Side-chain swaps in an antibody Fv against a Wallemia mellicola protein

The target was the inhibitor I9 domain-containing protein from Wallemia mellicola, with this sequence: MNAEQHERYIVVFKDSASDAEIKNYAQEVESGGGKIVHHYNPDGIMKSFAGHIPQNVYTSLSAQSGQSPIDFIEKDKEMKIQ

The starting heavy and light chains, each numbered sequentially, were: VH: EVQLLESGGGLVQPGGSLRLSCAASGFTFNNYLVAWVRQAPGKGLEWVSLLLVYNNKTYYADSVKGRFTISRDNSKNTLFLQMNRLRVEDTAVYFCVRSQSRALYYLALWGRGTLVTVSS VL: DIQMTQSPSTLSASVGDRVTMTCRASQTIYDLLAWYQQKPGKAPKLLIYQASNLQSGIPSRFSGSGSGTEFTLTISSLQPDDVATYYCQQYDQLLTFGLGTKVEIK

All structures and binding effects here were predicted by computation, and none was measured.

The first step swapped heavy Ser101 to His and light Gln50 to His, which was expected to leave affinity about intact. Heavy His101 traded a hydrogen bond with target Glu74 for bonds to the backbone of target Lys75 and Lys77, while light His50 still bonded to target Asp76. Losses elsewhere, including the salt bridge from heavy Arg102 to target Asp71, may have offset the gains. The starting design remained the parent sequence, the best so far and the basis for the next step.

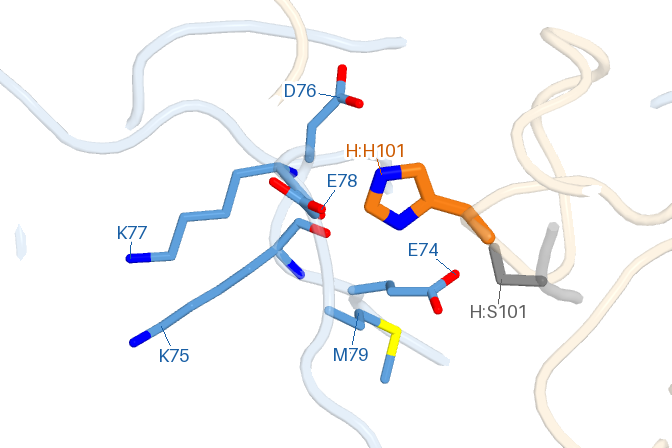
Heavy Ser101 to His, with the old side chain gray, the new one orange, and target Glu74 through Met79 blue. In every panel, a dashed line is a polar contact in that particular model; the discussion ignores those that don't recur across predictions.

For heavy Gln100 to Tyr and light Asp92 to Gln, the predicted effect on binding was neutral. The tyrosine reached target Met79 and bonded to its backbone, but the light-chain swap gave up a hydrogen bond to target His38, perhaps an even trade. Neither swap was kept.

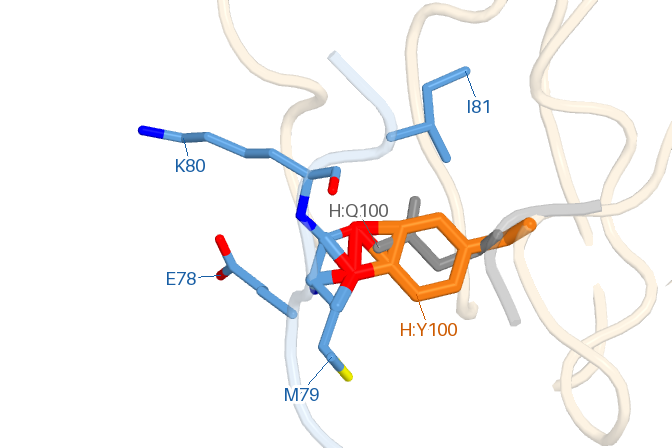
Heavy Gln100 to Tyr beside target Glu78 through Ile81.

With heavy Arg102 to Pro and heavy Tyr105 to Leu in place, the antibody was predicted to bind far worse. The arginine had contacted target Asp71 and Phe72, and the tyrosine target Ile45 and Met46. The variant could not be placed reliably, so distortion of heavy CDR3 by proline was only a possible explanation.

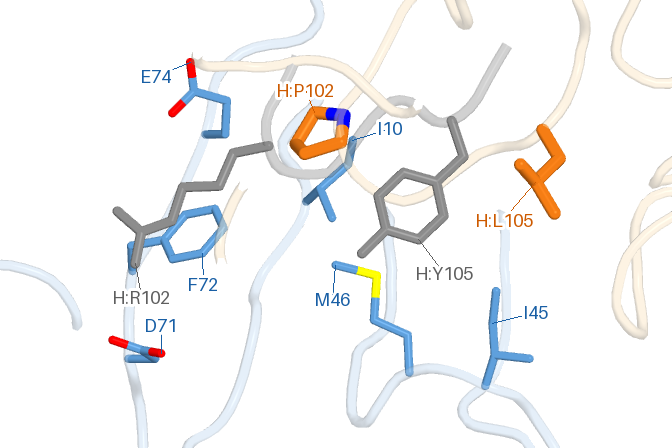
Heavy Arg102 to Pro and Tyr105 to Leu, with target Ile45, Met46, Asp71 and Phe72.

Swapping heavy Leu52 to Val, Asn55 to Thr and Arg102 to Tyr, along with light Gln55 to Asn, was expected to lower affinity greatly. Heavy Leu52 had rested against target Ile45 and heavy Arg102 against target Phe72, while the other positions made little or no contact. That suggested disturbed packing, but no dependable structure emerged to show it.

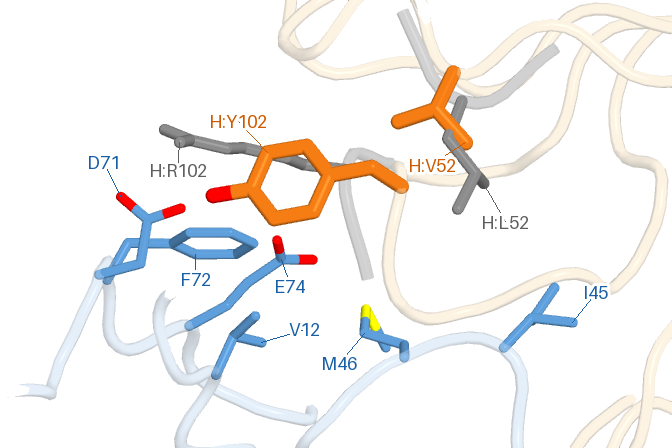
Heavy Arg102 to Tyr and Leu52 to Val, overlaid on the parent pose near target Ile45, Asp71 and Phe72.

Heavy Tyr59 to His with light Ser56 to Arg was computed to be neutral for binding. The histidine lost the tyrosine's packing and backbone hydrogen bond at target Ile45, but heavy Leu33 now met that residue, possibly compensating. Light position 56 stayed out of steady contact, and the parent sequence stood.

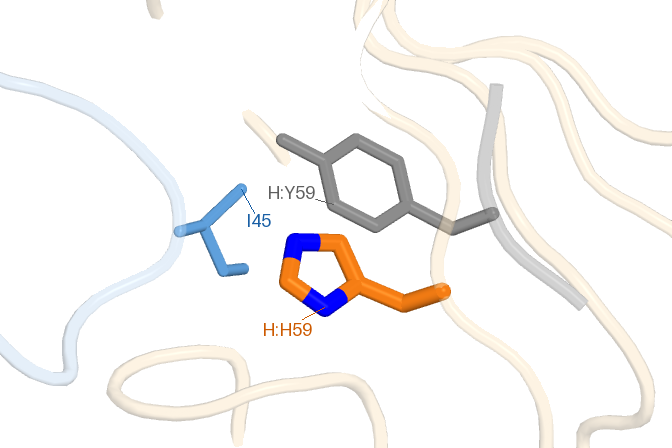
Heavy Tyr59 to His beside target Ile45.

With heavy Ser101 to Asn and heavy Ala103 to Asn, modelled binding was far worse. Both original residues had hydrogen-bonded to target Glu74, the alanine through its backbone, and the alanine also nestled against target Ile10 and Phe72. Larger polar side chains may not have fitted there, although the variant's placement was too uncertain to tell.

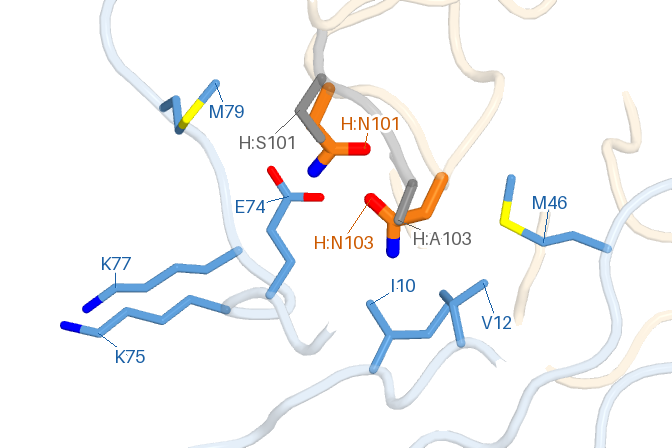
Heavy Ser101 to Asn and Ala103 to Asn, with target Ile10, Val12 and Glu74.

Heavy Tyr105 to Leu and light Tyr30 to Asn were expected to leave affinity much as it was, and were not kept. The leucine only grazed target Ile45, while heavy Leu52 and Tyr54 took up contact with target Met46. The asparagine lost target His39 but hydrogen-bonded to target His38. Tolerance of this leucine pointed to proline as the likelier problem in the third step.

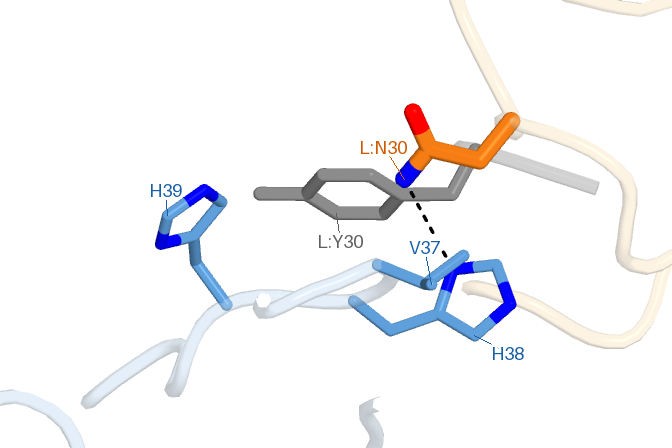
Light Tyr30 to Asn beside target Val37, His38 and His39.

For heavy Leu104 to Lys and heavy Tyr105 to Thr, the predicted effect was favorable. Where leucine had leaned on target Ile10, lysine formed a salt bridge with target Glu74, bonded to the backbone of target Lys75 and lay against target Asp76. The threonine only brushed target Met46. A flexible, positive side chain plausibly suited this acidic stretch, though the swaps were not tested separately. Both entered the parent sequence.

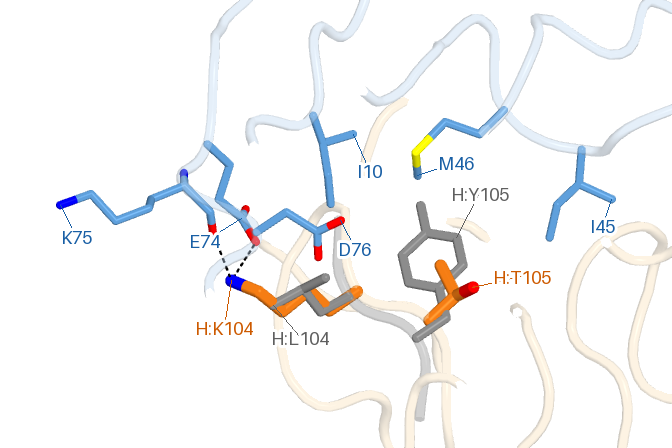
Heavy Leu104 to Lys and Tyr105 to Thr, with target Ile10, Met46, Glu74, Lys75 and Asp76.

With light Gln93 to Gly and light Leu95 to Tyr in place, the antibody was predicted to bind better. Glycine gave up the glutamine's packing against target Asp43, while tyrosine reached target Ile45, which the leucine had not. Heavy Leu50 also gained contact with that isoleucine, and heavy Tyr59 regained its bond to the backbone there. Together the swaps may have let this target loop settle more snugly, and both were carried forward.

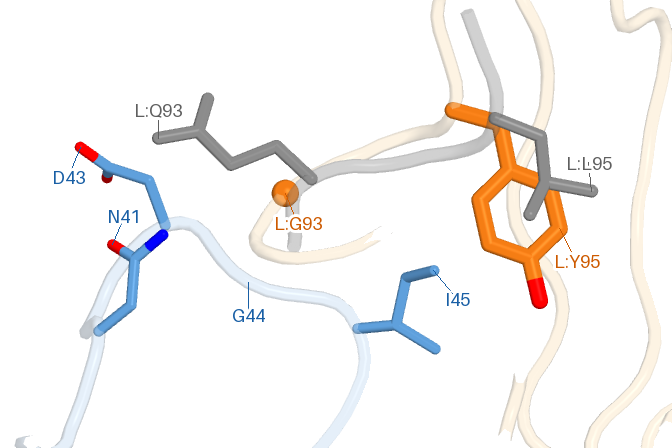
Light Gln93 to Gly and Leu95 to Tyr, with target Asn41, Asp43, Gly44 and Ile45.

Heavy Asn31 to Asp, Tyr59 to Phe and Ala108 to Pro, together with light Leu94 to Phe, were expected to raise affinity. Light Phe94 lay against target Gly44 and Ile45, where leucine had made only glancing contact with the loop. Heavy Phe59 kept its packing on target Ile45 without the hydrogen bond, and heavy Leu33 joined in. Fuller burial of the isoleucine was a plausible cause, though heavy Asp31 and Pro108 could have helped without steady contacts. All four joined the parent sequence.

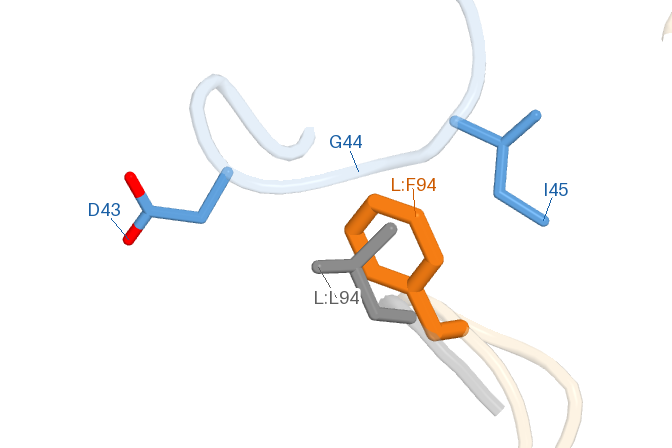
Light Leu94 to Phe beside target Asp43, Gly44 and Ile45.

The computed effect of heavy Lys104 to Leu with light Phe94 to Leu was strongly unfavorable. The antibody shifted, and heavy position 104 exchanged its bond to the backbone of target Lys75 for contact with target Ile45. Light Leu94 no longer covered target Gly44. Losing a polar anchor and a broad ring together probably loosened the fit.

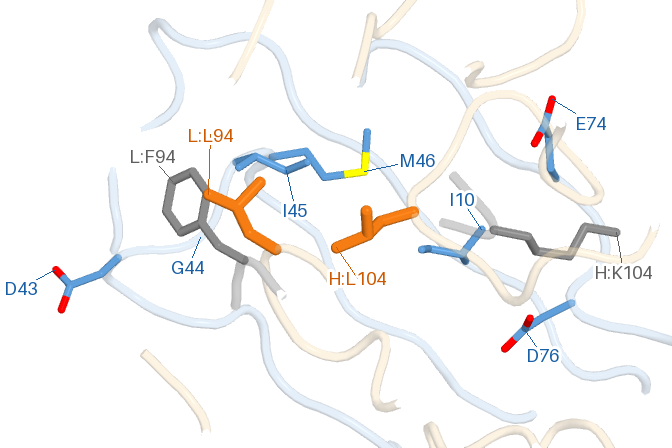
Heavy Lys104 to Leu and light Phe94 to Leu, with target Gly44, Ile45, Glu74 and Asp76.

Carrying heavy Leu50 to Ile, Asn55 to Gly and Phe59 to Ile, plus light Tyr30 to Arg, the antibody was modelled as binding far worse. Both new isoleucines scarcely reached target Ile45, suggesting that shape mattered there as well as hydrophobicity. Light Arg30 kept target His38 but lost target His39, and light Gln50 lost its bond to target Asp76, so the cost may have been shared.

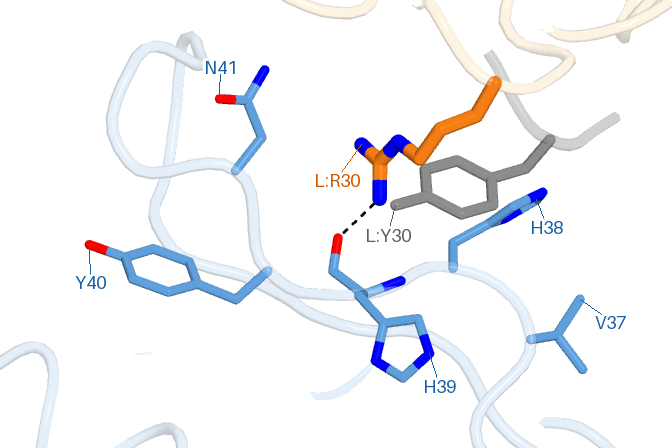
Light Tyr30 to Arg beside target Val37 through Asn41.

Heavy Leu52 to Trp, Tyr54 to Met and Ala103 to Lys, with light Asp31 to Gln, were expected to lower affinity sharply. No trustworthy arrangement was found. Judging from the old contacts, tryptophan may have crowded target Ile45 and Met46, and lysine brought bulk and charge toward target Ile10 and Phe72. Neutral glutamine also could not keep the salt bridge to target Arg8.

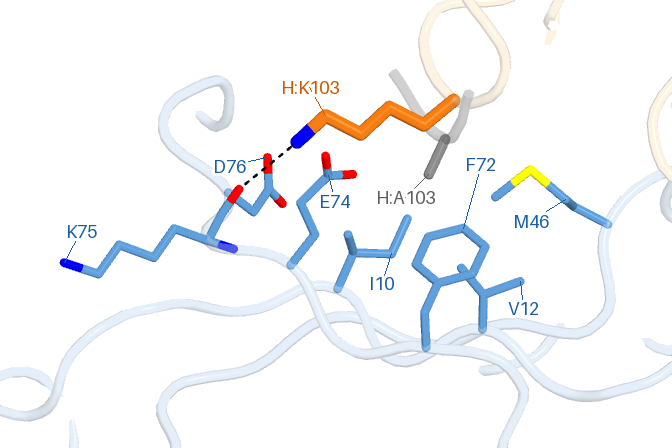
Heavy Ala103 to Lys, with target Ile10, Val12, Phe72 and Glu74.

Heavy Tyr54 to Gly with heavy Lys104 to Leu was predicted to be highly unfavorable for binding. Glycine removed the ring that had met target Phe72, and leucine again left target Lys75 for target Ile45. As with the earlier return to leucine, the antibody shifted and heavy Ala103 lost its backbone bond to target Glu74, hinting that lysine helped hold the loop in position.

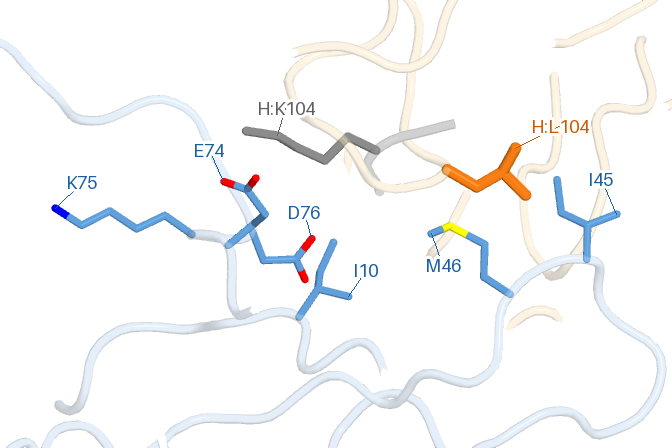
Heavy Lys104 to Leu, with target Ile45, Glu74, Lys75 and Asp76.

With heavy Lys104 to Arg and heavy Thr105 to Gly in place, predicted binding was worse. Arginine made a salt bridge with target Asp76 and a hydrogen bond to target His38, but dropped the bond to target Lys75. Glycine made no steady contact, and heavy Leu33 and Leu50 lost target Ile45. The new polar contacts apparently did not repay those losses.

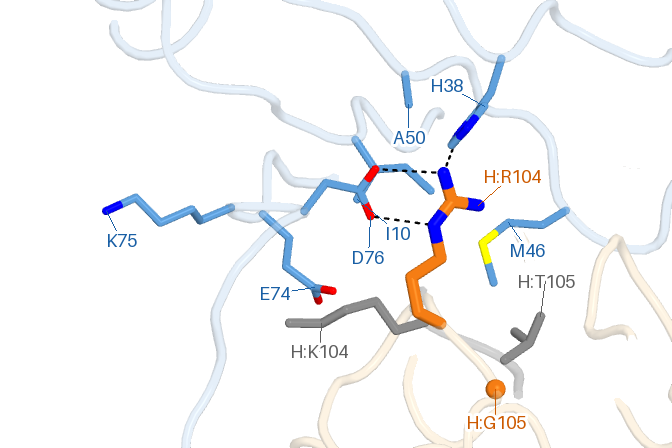
Heavy Lys104 to Arg and Thr105 to Gly, with target Ile10, His38, Lys75 and Asp76.

Heavy Leu52 to Met and light Leu54 to Glu were expected to leave affinity essentially unchanged. Methionine, similarly sized and hydrophobic, covered target Ile45 and Met46 as leucine had, and light position 54 had no lasting contact either way. The parent sequence was retained.

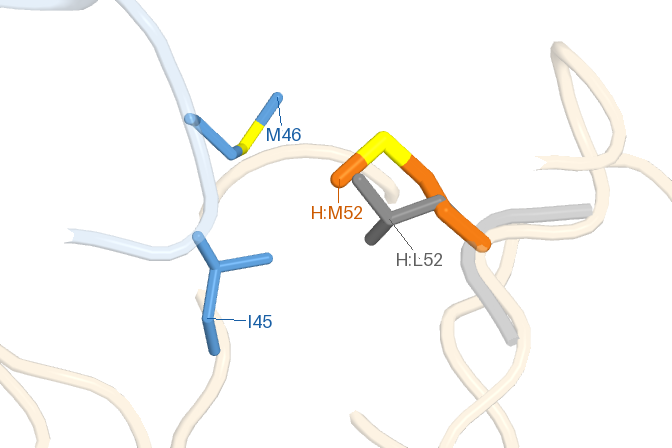
Heavy Leu52 to Met beside target Ile45 and Met46.

For heavy Arg102 to Pro with light Phe94 to Tyr, the modelled effect was severely unfavorable. The tyrosine preserved contact with target Gly44 and Ile45, but proline sat by target Glu74 and Asp76 instead of Phe72, and the antibody docked differently. Proline's constrained backbone may have reshaped heavy CDR3.

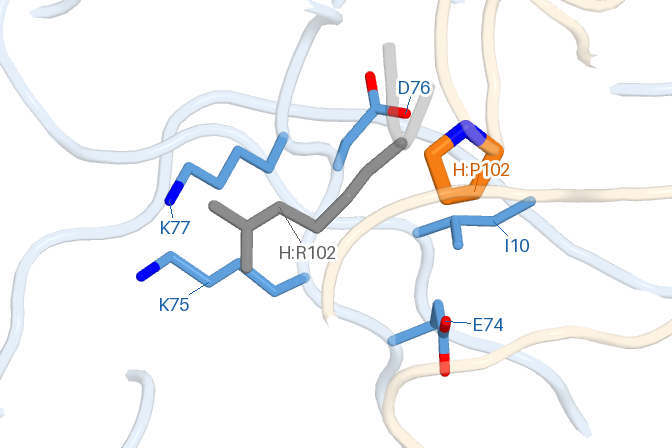
Heavy Arg102 to Pro, with the old antibody overlaid on the new pose near target Ile10, Glu74 and Asp76.

With heavy Ser101 to Gly and Ala103 to Ser, plus light Asn53 to Lys and Phe94 to Tyr, the antibody was predicted to bind worse. Heavy Gly101 lost the hydrogen bond to target Glu74, while heavy Ser103 bonded to that glutamate but lost target Phe72. Light Tyr94 slipped off target Gly44, and light Lys53 only skimmed target Lys77. Several modest losses probably added up.

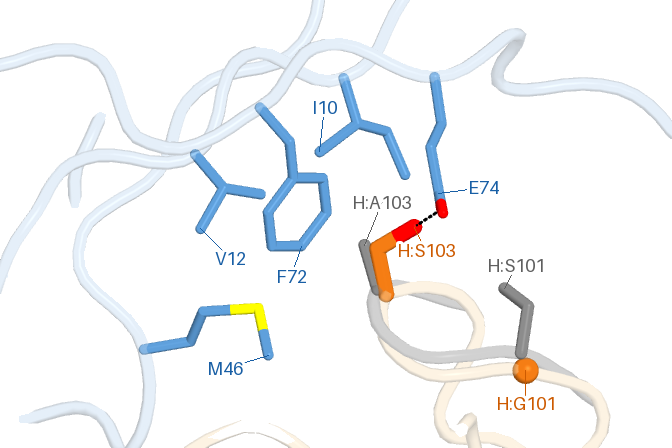
Heavy Ser101 to Gly and Ala103 to Ser, with target Ile10, Phe72 and Glu74.

The best design was the parent sequence from the tenth step, predicted to bind far better than the start and with a confidently modelled interface. It had acquired heavy Asp31, Phe59, Lys104, Thr105 and Pro108, and light Gly93, Phe94 and Tyr95.

Its chains were: VH: EVQLLESGGGLVQPGGSLRLSCAASGFTFNDYLVAWVRQAPGKGLEWVSLLLVYNNKTFYADSVKGRFTISRDNSKNTLFLQMNRLRVEDTAVYFCVRSQSRAKTYLPLWGRGTLVTVSS VL: DIQMTQSPSTLSASVGDRVTMTCRASQTIYDLLAWYQQKPGKAPKLLIYQASNLQSGIPSRFSGSGSGTEFTLTISSLQPDDVATYYCQQYDGFYTFGLGTKVEIK

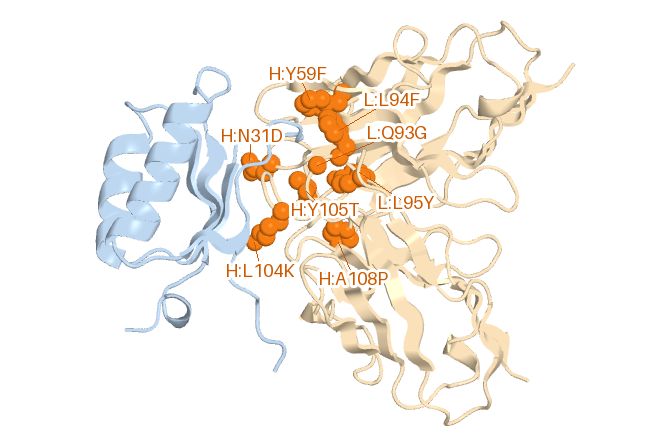
The whole final complex, with the target pale blue, the antibody pale orange and the changed side chains as orange spheres.

Overall, the predictions favored a close hydrophobic enclosure of target Ile45, built from heavy Leu33, Leu50 and Phe59, leucine or methionine at heavy 52, and light Phe94 flanked by Gly93 and Tyr95. At target Ile10 and Phe72 they favored a small, nonpolar heavy Ala103, with heavy Tyr54 and Arg102 also against the target's ring. Along target Glu74 to Asp76 they favored hydrogen-bond donors: heavy Ser101, heavy Lys104 and light Gln50. The best design also retained acidic light Asp31 opposite target Arg8, and light Tyr30, Leu32 and Asp92 around target His38. A ring at heavy 105, a hydroxyl at heavy 59 and the salt bridge to target Asp71 appeared dispensable.

The predictions disfavored designs with proline or tyrosine at heavy 102, larger or polar residues at heavy 103, leucine or arginine in place of heavy Lys104, or thinner packing around target Ile45 and Phe72. Because every step combined swaps, these preferences at single positions remained inferences.